A binder at this site on Cmr5, a protein associated with type III-B CRISPR RAMP modules and taken here from a Euryarchaeota archaeon, faced a problem of mixed chemistry. The target's helices presented nonpolar groups, including Pro53, Ala56, Trp108, Ile112 and Leu115, close to charged ones such as Glu109, Arg116 and Asp119. Covering the former meant finding some accommodation with the latter.

Target sequence: MGTTSKAIEMIDEVKKIMKIIDGNKDINKDIEESVLARIRSFPSMLQSSGLAPSLAYLLSKSDNNSYEKLWRGEKPSGKKKEELGYTIYLYVVVKFIKNEFGYEVEKWEDLIKFLREMDESKENSGVIHQFLLEFLTEFKKIGEATLEG

Starting binder sequence: NDDDDDDDDDDDDDDDDDFDPDNFKDMTQDDLQKIIKNLYKKLVKKYGLGSEKAFEEFLFLAELLIELFNAAKAQ

Co-folded model of the target and the binder:
């Protein structure tokens, strides 16, 4: 499966999440705009700051309970639109990593363990960084074409 | 048209007041996670996002806090 096809599938995941959230069009539009802001800005952050610090930043701006609910296909519990945008984007990033590399990441504490693994293995971190950046570059192109209002 | 004005980046955070080892006994998992999130925000503000020092300090303290929390709940 090529990178473009994976990016299209992940955009479809974002759209499914938006349908689960509430159906209130104004609130969902604000959350979608927040997701799009992360889509536009994170690839540069990844390049300039590295994989582990950039993921820790996403984690610090995200809602832990909503993150875990997204993995269960449940409506996220967070109420702040910016925080939900970060949480949805974190979910996308980490889901790509799980799908391609097989890490256990569904619980918030598992993310801390993953960050430790990236810190201890520069080789694994470098490989993940390269594949993730390629995916997120395509994800940005498709997200800008399909999520923008 | 980014309207994230409600997301203050730490004018109100008092890291000296929030951390007390005796508080682990009454702490929920949500409380722990909030403390850990705020920790990284403060370290990034102090040292910069790409700082290896900020990330290494964050990771060490986050792992320690999780371990202390779990130990307190196991009693």
């Amino acid at each position: 499966m090529g990178t473009t096809s994976k990016a299209i599938e992940m955009i479809d995941e974002v759209k499914k999440i938006m349908k689960i959230i509430d159906g209130n069009k104004d609130i969902n539009k604000d959350i979608e705009e927040s997701v799009l802001a992360r889509i536009r800005s994170f690839p540069s952050m990844l390049q300039s700051s590295g994989l582990a610090p950039s993921l820790a930043y996403l984690l610090s701006k995200s809602d832990n309970n909503s993150y875990e609910k997204l993995w269960r296909g449940e409506k996220p519990s967070g109420k702040k639109k910016e925080e939900l945008g970060y949480t949805i984007y974190l979910y996308v990033v980490v889901k790509f990593i799980k799908n391609e590399f097989g890490y256990e990441v569904e619980k918030w504490e598992d993310l801390i363990k993953f960050l430790r693994e990236m810190d201890e293995s520069k080789e694994n971190s470098g490989v993940i960084h390269q594949f993730l950046l390629e995916f997120l570059t395509e994800f940005k192109k498709i997200g800008e074409a399909t999520l923008e209002g | 048209n980014d309207d994230d004005d409600d997301d203050d980046d730490d004018d109100d955070d008092d890291d000296d007041d929030d951390f007390d080892p005796d508080n682990f006994k009454d702490m929920t998992q949500d409380d722990l996670q909030k403390i850990i999130k705020n920790l990284y925000k403060k370290l990034v503000k102090k040292y910069g996002l790409g700082s290896e020092k900020a990330f290494e300090e964050f990771l060490f303290l986050a792992e320690l806090l999780i371990e202390l929390f779990n130990a307190a709940k196991a009693q």

The 75-residue minibinder met this surface mainly through its third and fourth helices. All structures and effects on binding described here came from prediction, and none from laboratory measurement. Each variant was built on, and compared with, the best design up to that point, called the baseline.

The first mutation, p.Gln33Val, replaced a glutamine in the binder's third helix that hydrogen-bonded to target Asn64 and packed against both Asn64 and Trp108. The predicted verdict was improved binding, and the variant became the baseline. Valine gave up the hydrogen bond but kept the packing. A compact hydrocarbon probably suited the neighboring indole better than a flexible amide, whose hydrogen bond may have barely repaid the cost of shedding water.

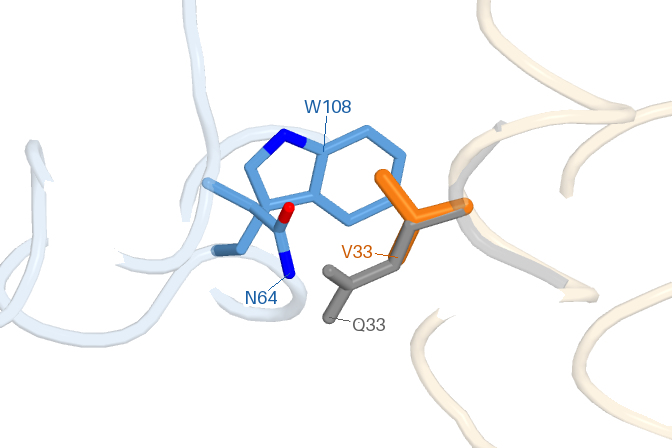
The p.Gln33Val site with target Asn64 and Trp108, showing the old side chain in gray, the new one in orange and target residues in blue. Here and below, any dashes link polar atoms that lie close in one sampled model; the discussion ignores those that don't recur across predictions.

In the fourth helix, p.Asn70His altered a residue with no steady target contact. With this variant, binding was expected to increase relative to the baseline, and the mutation was retained. Histidine packed against target Glu109 and hydrogen-bonded to it. The larger imidazole apparently reached a carboxylate that asparagine could not.

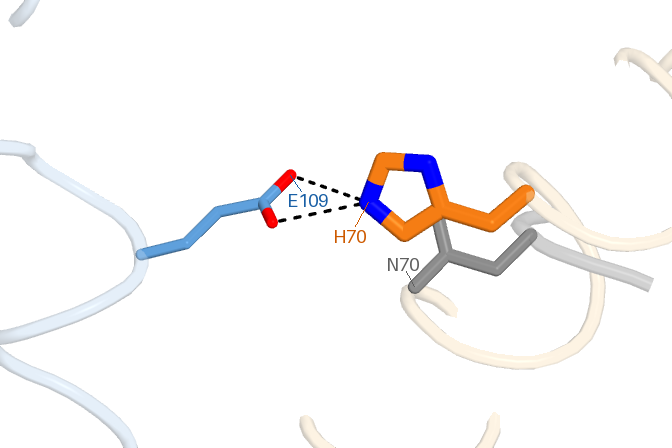
The p.Asn70His site with target Glu109.

The variant p.Asp30Glu + p.Val33Ala changed an aspartate that hydrogen-bonded to target Asn64 and Asn65, along with the valine lying against Asn64 and Trp108. Modelled engagement of the target persisted essentially unchanged, so the baseline stood. Glu30 bonded only to Asn65, while Ala33 kept the valine's partners. Elsewhere, binder Gln29 gained a hydrogen bond to target Glu109, and binder Lys37 exchanged its salt bridge with target Glu83 for packing on target Leu59. Either small nonpolar residue seemed acceptable at position 33, although compensating effects could not be excluded.

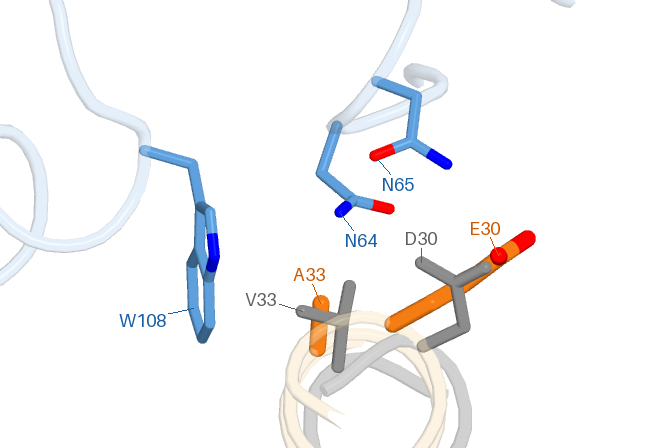
The p.Asp30Glu + p.Val33Ala sites with target Asn64, Asn65 and Trp108.

In p.Leu32Phe + p.Val33Ala, the same valine was shortened and its neighbor, a leucine that only grazed target Glu109, was made aromatic. This binder ended up binding far worse in the prediction. Phe32 packed on target Trp108, as did binder Ile66, and Ala33 kept its contacts. Binder Asp10 gained a salt bridge to target Lys80, but binder Asp30 lost its hydrogen bond to Asn65. Since alanine had been tolerated before, suspicion fell on the phenyl ring, which may have disturbed the fit around Trp108, though it was never tested alone.

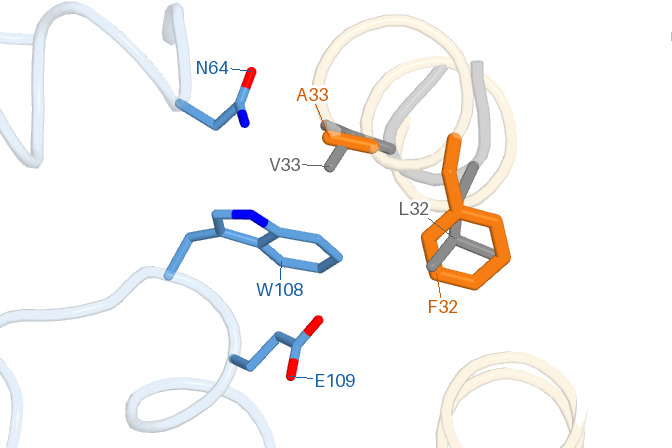
The p.Leu32Phe + p.Val33Ala sites with target Asn64, Trp108 and Glu109.

The mutation p.Leu49Phe lay in the loop between the binder's third and fourth helices, where leucine rested on target Met45, Pro53 and Tyr57. The variant was predicted to be a far worse binder than the baseline. Phenylalanine still touched Met45 and Tyr57 but met Ser49 in place of Pro53. That modest shift hardly explained so large a loss; perhaps a flat, rigid ring could not follow a contour that suited branched leucine.

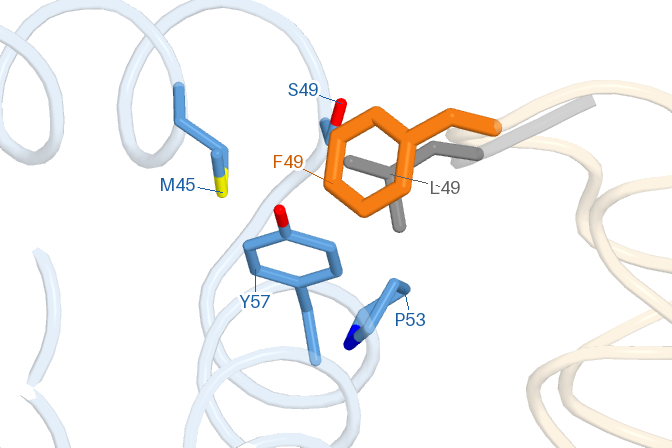
The p.Leu49Phe site with target Met45, Ser49, Pro53 and Tyr57.

The variant p.Tyr40Trp + p.Glu52Arg involved both helices. Tyr40, in the third, hydrogen-bonded to the backbone of target Pro53 and packed on Ala56, Tyr57 and Ser60; Glu52, in the fourth, had no steady partner. The computed verdict was greatly worsened binding. Trp40 packed on Pro53, Ala56 and Ser60 but lacked the hydrogen bond and the Tyr57 contact, and binder Phe55 and Phe58 both lost touch with Ala56. Arg52 formed a salt bridge with target Asp119 while approaching the like charge of Lys122. The indole may have wedged the surfaces apart, but its effect could not be separated from the arginine's.

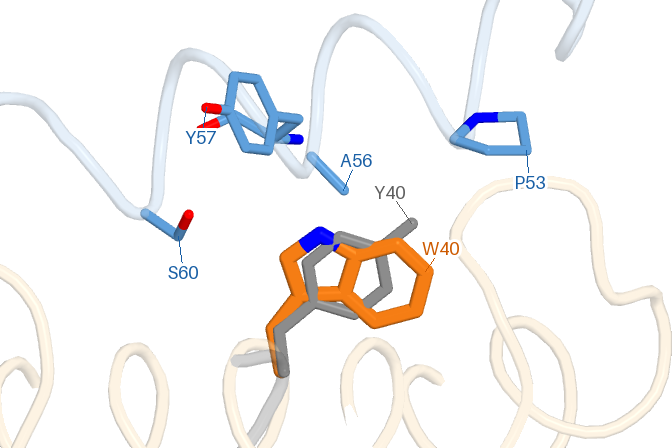
The p.Tyr40Trp site with target Pro53, Ala56, Tyr57 and Ser60.

The pair p.Glu52Gln + p.Phe55Leu neutralized the same unpartnered glutamate and replaced a nearby ring that packed on target Ala52, Pro53, Ala56, Leu115 and Asp119. Binding was expected to increase over the baseline, and both mutations were carried forward. Gln52 hydrogen-bonded to Asp119, while Leu55 kept Ala52, Pro53 and Asp119. Packing of binder Phe58 on Ala56 and of binder Glu63 on Arg116 also lapsed. An amide can donate a hydrogen bond to a carboxylate that would repel glutamate, and leucine may have fitted more easily, but neither mutation could be credited alone.

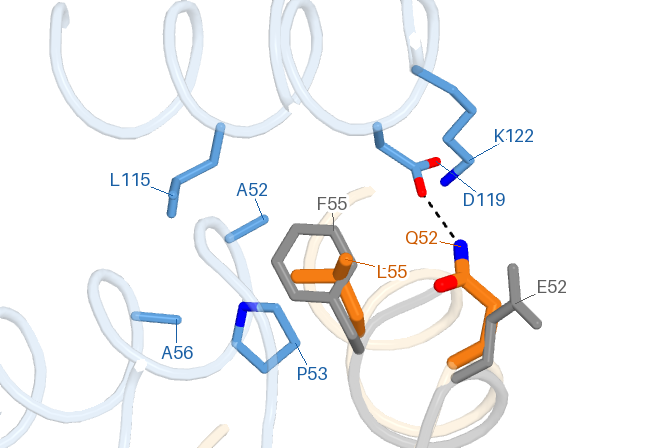
The p.Glu52Gln + p.Phe55Leu sites with target Ala52, Pro53, Ala56, Leu115, Asp119 and Lys122.

On its own, p.Asp30Glu lengthened the acid that hydrogen-bonded to target Asn65. Predicted engagement held steady, and the mutation was not kept. Glutamate only brushed Asn65, suggesting that the original hydrogen bond contributed little.

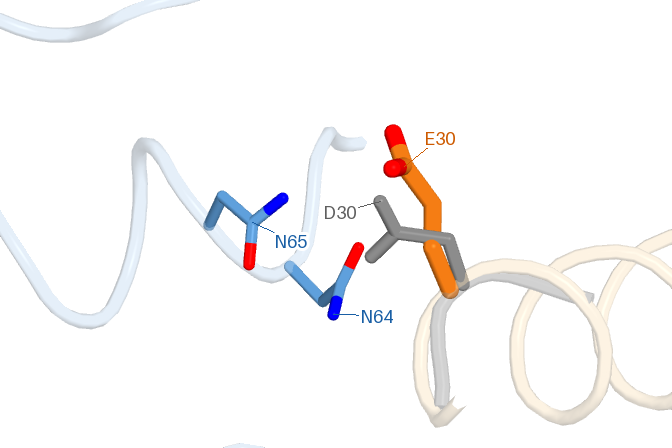
The p.Asp30Glu site with target Asn64 and Asn65.

In the third helix, p.Lys45Arg exchanged a lysine that had no lasting target contact. The binder ended up binding about as well as before in the model. Arginine likewise found no partner, and with the charge conserved there was little reason for a difference.

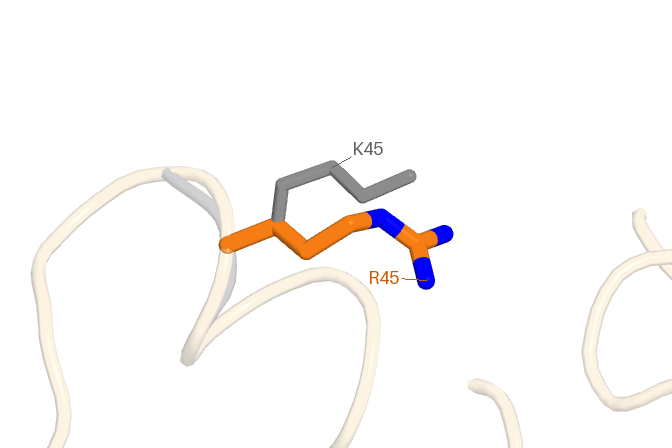
The p.Lys45Arg site, with no target residue near enough to be drawn.

The variant p.Pro21Val + p.Asp30Glu combined replacement of a second-helix proline, which made no steady target contact, with lengthening of the aspartate bonded to target Asn65. It was predicted to be about as good a binder as the baseline. Val21 remained unengaged, and Glu30 lost the hydrogen bond and lay near target Asp63. Even this approach of like charges seemed tolerable, perhaps because water screened it.

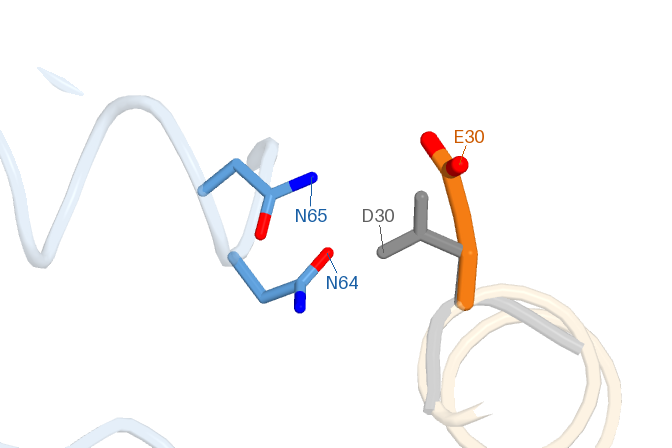
The p.Asp30Glu site with target Asn64 and Asn65.

In the binder's acidic N-terminal tail, p.Asp3Tyr + p.Asp5Trp replaced Asp3, which had no regular partner, and Asp5, which lay near the like charge of target Glu82. The predicted verdict was steady binding, leaving the baseline in place. Tyr3 stayed free, whereas Trp5 packed on target Ile21, Ile27, Lys79 and Leu84. These added contacts brought no evident benefit, possibly because pinning down a flexible tail costs entropy.

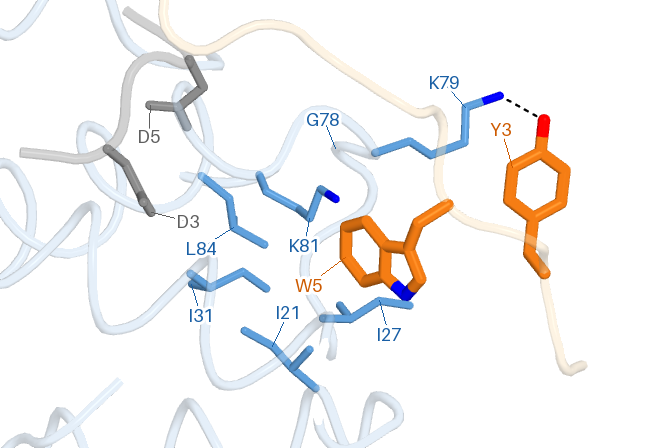
The p.Asp3Tyr + p.Asp5Trp sites, with the old binder laid onto the new pose, and target Ile21, Ile27, Ile31, Gly78, Lys79, Lys81 and Leu84.

The fourth-helix pair p.Phe60Tyr + p.Glu63Ser changed a phenylalanine that skimmed target Arg116 and a glutamate that formed a salt bridge with it. With this variant, binding was expected to decrease relative to the baseline. Tyr60 made no steady contact, and Ser63 touched Arg116 without being able to balance its charge. Loss of the salt bridge was the likelier cause, although the tyrosine might have contributed.

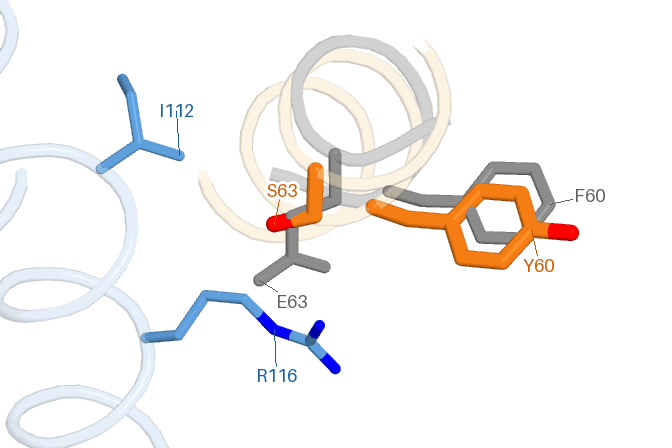
The p.Phe60Tyr + p.Glu63Ser sites with target Ile112 and Arg116.

The mutation p.Tyr40Asp put a short acid in place of the ring that lay on target Ala56, Tyr57 and Ser60 and bonded to the Pro53 backbone. Modelled engagement waned. Asp40 had no steady target contact, and the binder adopted a different pose. The tyrosine probably helped fix the original orientation, in a largely nonpolar setting ill suited to a carboxylate.

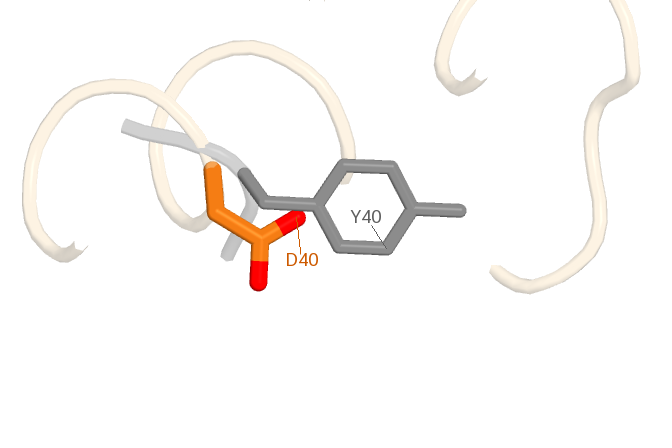
The p.Tyr40Asp site, with the old binder laid onto the new pose and no target residue near enough to be drawn.

With p.Glu56Ser, the fourth helix lost a negative charge that sat close to target Asp119. The binder ended up with about the same predicted affinity, and glutamate was kept. Serine made only marginal contact with Asp119. Any repulsion it relieved was presumably weak, or offset by serine's lower preference for helices.

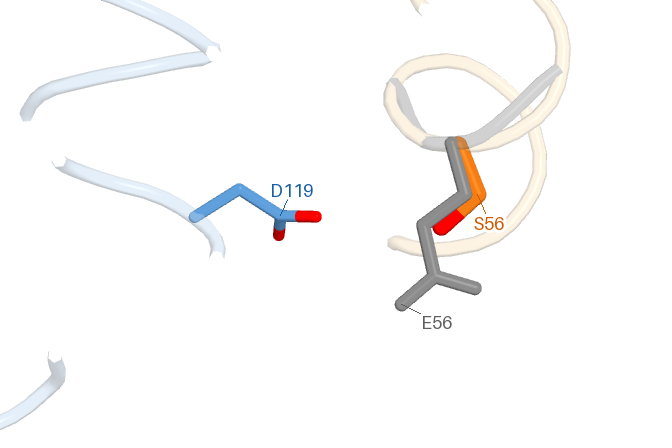
The p.Glu56Ser site with target Asp119.

The mutation p.Tyr40Leu substituted an aliphatic group for the tyrosine spanning target Pro53, Ala56, Tyr57 and Ser60. The variant was computed to be a worse binder than the baseline. Leucine retained Ala56 and Ser60 but lost Tyr57 and the backbone hydrogen bond, as tryptophan had. Hydrophobicity alone thus appeared insufficient: the position seemed to require tyrosine's shape, its hydroxyl, or both.

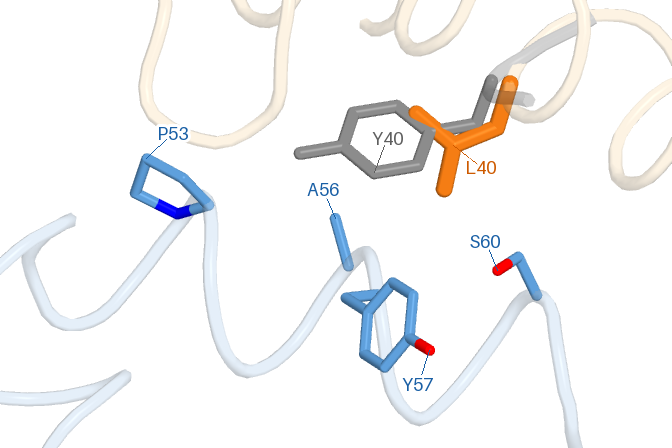
The p.Tyr40Leu site with target Pro53, Ala56, Tyr57 and Ser60.

In the fourth helix, p.Leu55Glu placed a charge where leucine packed on target Ala52, Pro53 and Asp119. The predicted verdict was sharply worsened binding. The complex could not be modelled with confidence, so no new contacts could be assigned. In the original arrangement, the carboxylate would probably have been stripped of water against nonpolar groups and repelled by Asp119.

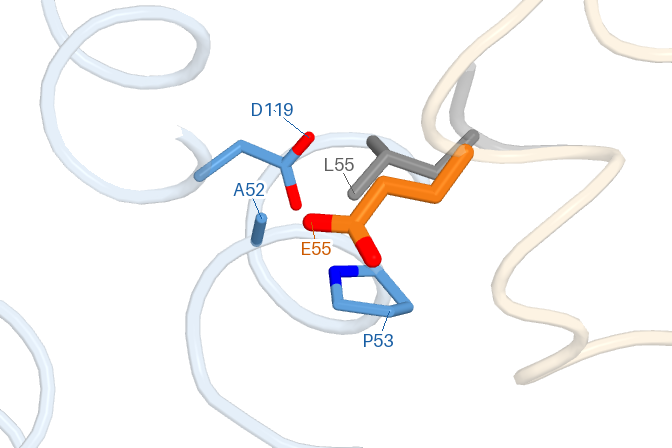
The p.Leu55Glu site with target Ala52, Pro53 and Asp119.

In the third helix, p.Gln29Glu charged an amide that made only glancing contact with target Glu109. Binding was expected to stay level with the baseline, which was retained. Glu29 lay near target Glu68 and Glu109, apparently without penalty, perhaps because it remained solvated at the rim.

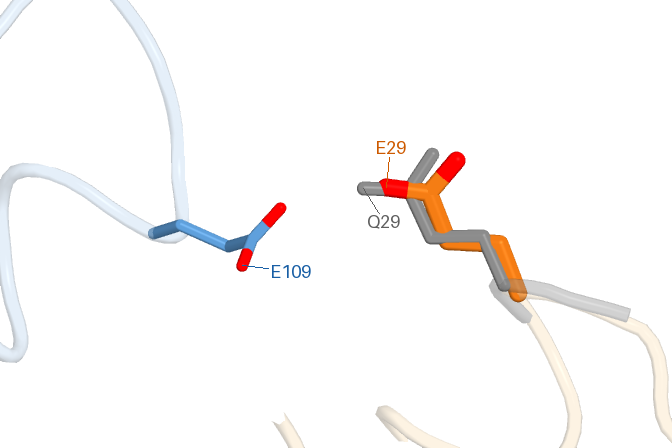
The p.Gln29Glu site with target Glu109.

The best design overall carried p.Gln33Val + p.Glu52Gln + p.Phe55Leu + p.Asn70His. It was predicted to bind far better than the starting design, through a confidently modelled interface.

Final binder sequence: NDDDDDDDDDDDDDDDDDFDPDNFKDMTQDDLVKIIKNLYKKLVKKYGLGSQKALEEFLFLAELLIELFHAAKAQ

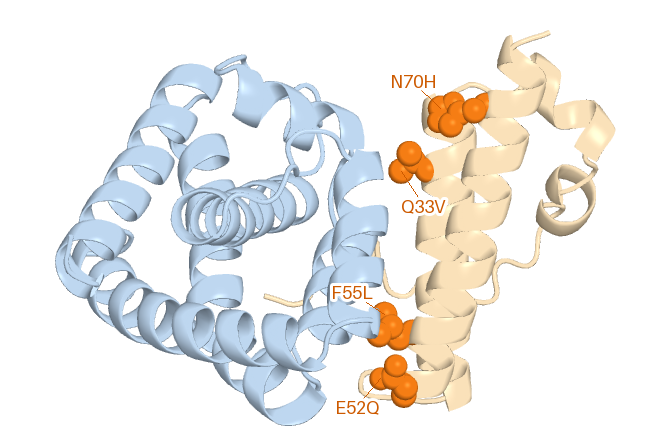
The whole final complex, with the target in pale blue, the binder in pale orange and side chains that differ from the start as orange spheres.

For this target, the predictions favored closely fitting side chains over bulk. They preferred tyrosine at binder position 40, packed on target Ala56, Tyr57 and Ser60 and bonded to the Pro53 backbone, leucine at 49 against Met45 and Tyr57, and a small nonpolar residue at 33 beside Trp108. Leucine at 55, over Ala52 and Pro53, was favored together with glutamine at 52, facing Asp119. Histidine at 70 suited Glu109, and glutamate at 63 appeared worth keeping for Arg116. Binder Ile36, Phe58, Leu59 and Ile66 supplied further packing and Lys37 a salt bridge to target Glu83, although these were never varied.

The predictions disfavored acids at binder positions 40 and 55, leucine at 40 and phenylalanine at 49, and, less certainly, phenylalanine at 32 and tryptophan at 40 combined with arginine at 52. They were largely indifferent to the changes tried in the tail and at positions 21, 29, 30, 45 and 56.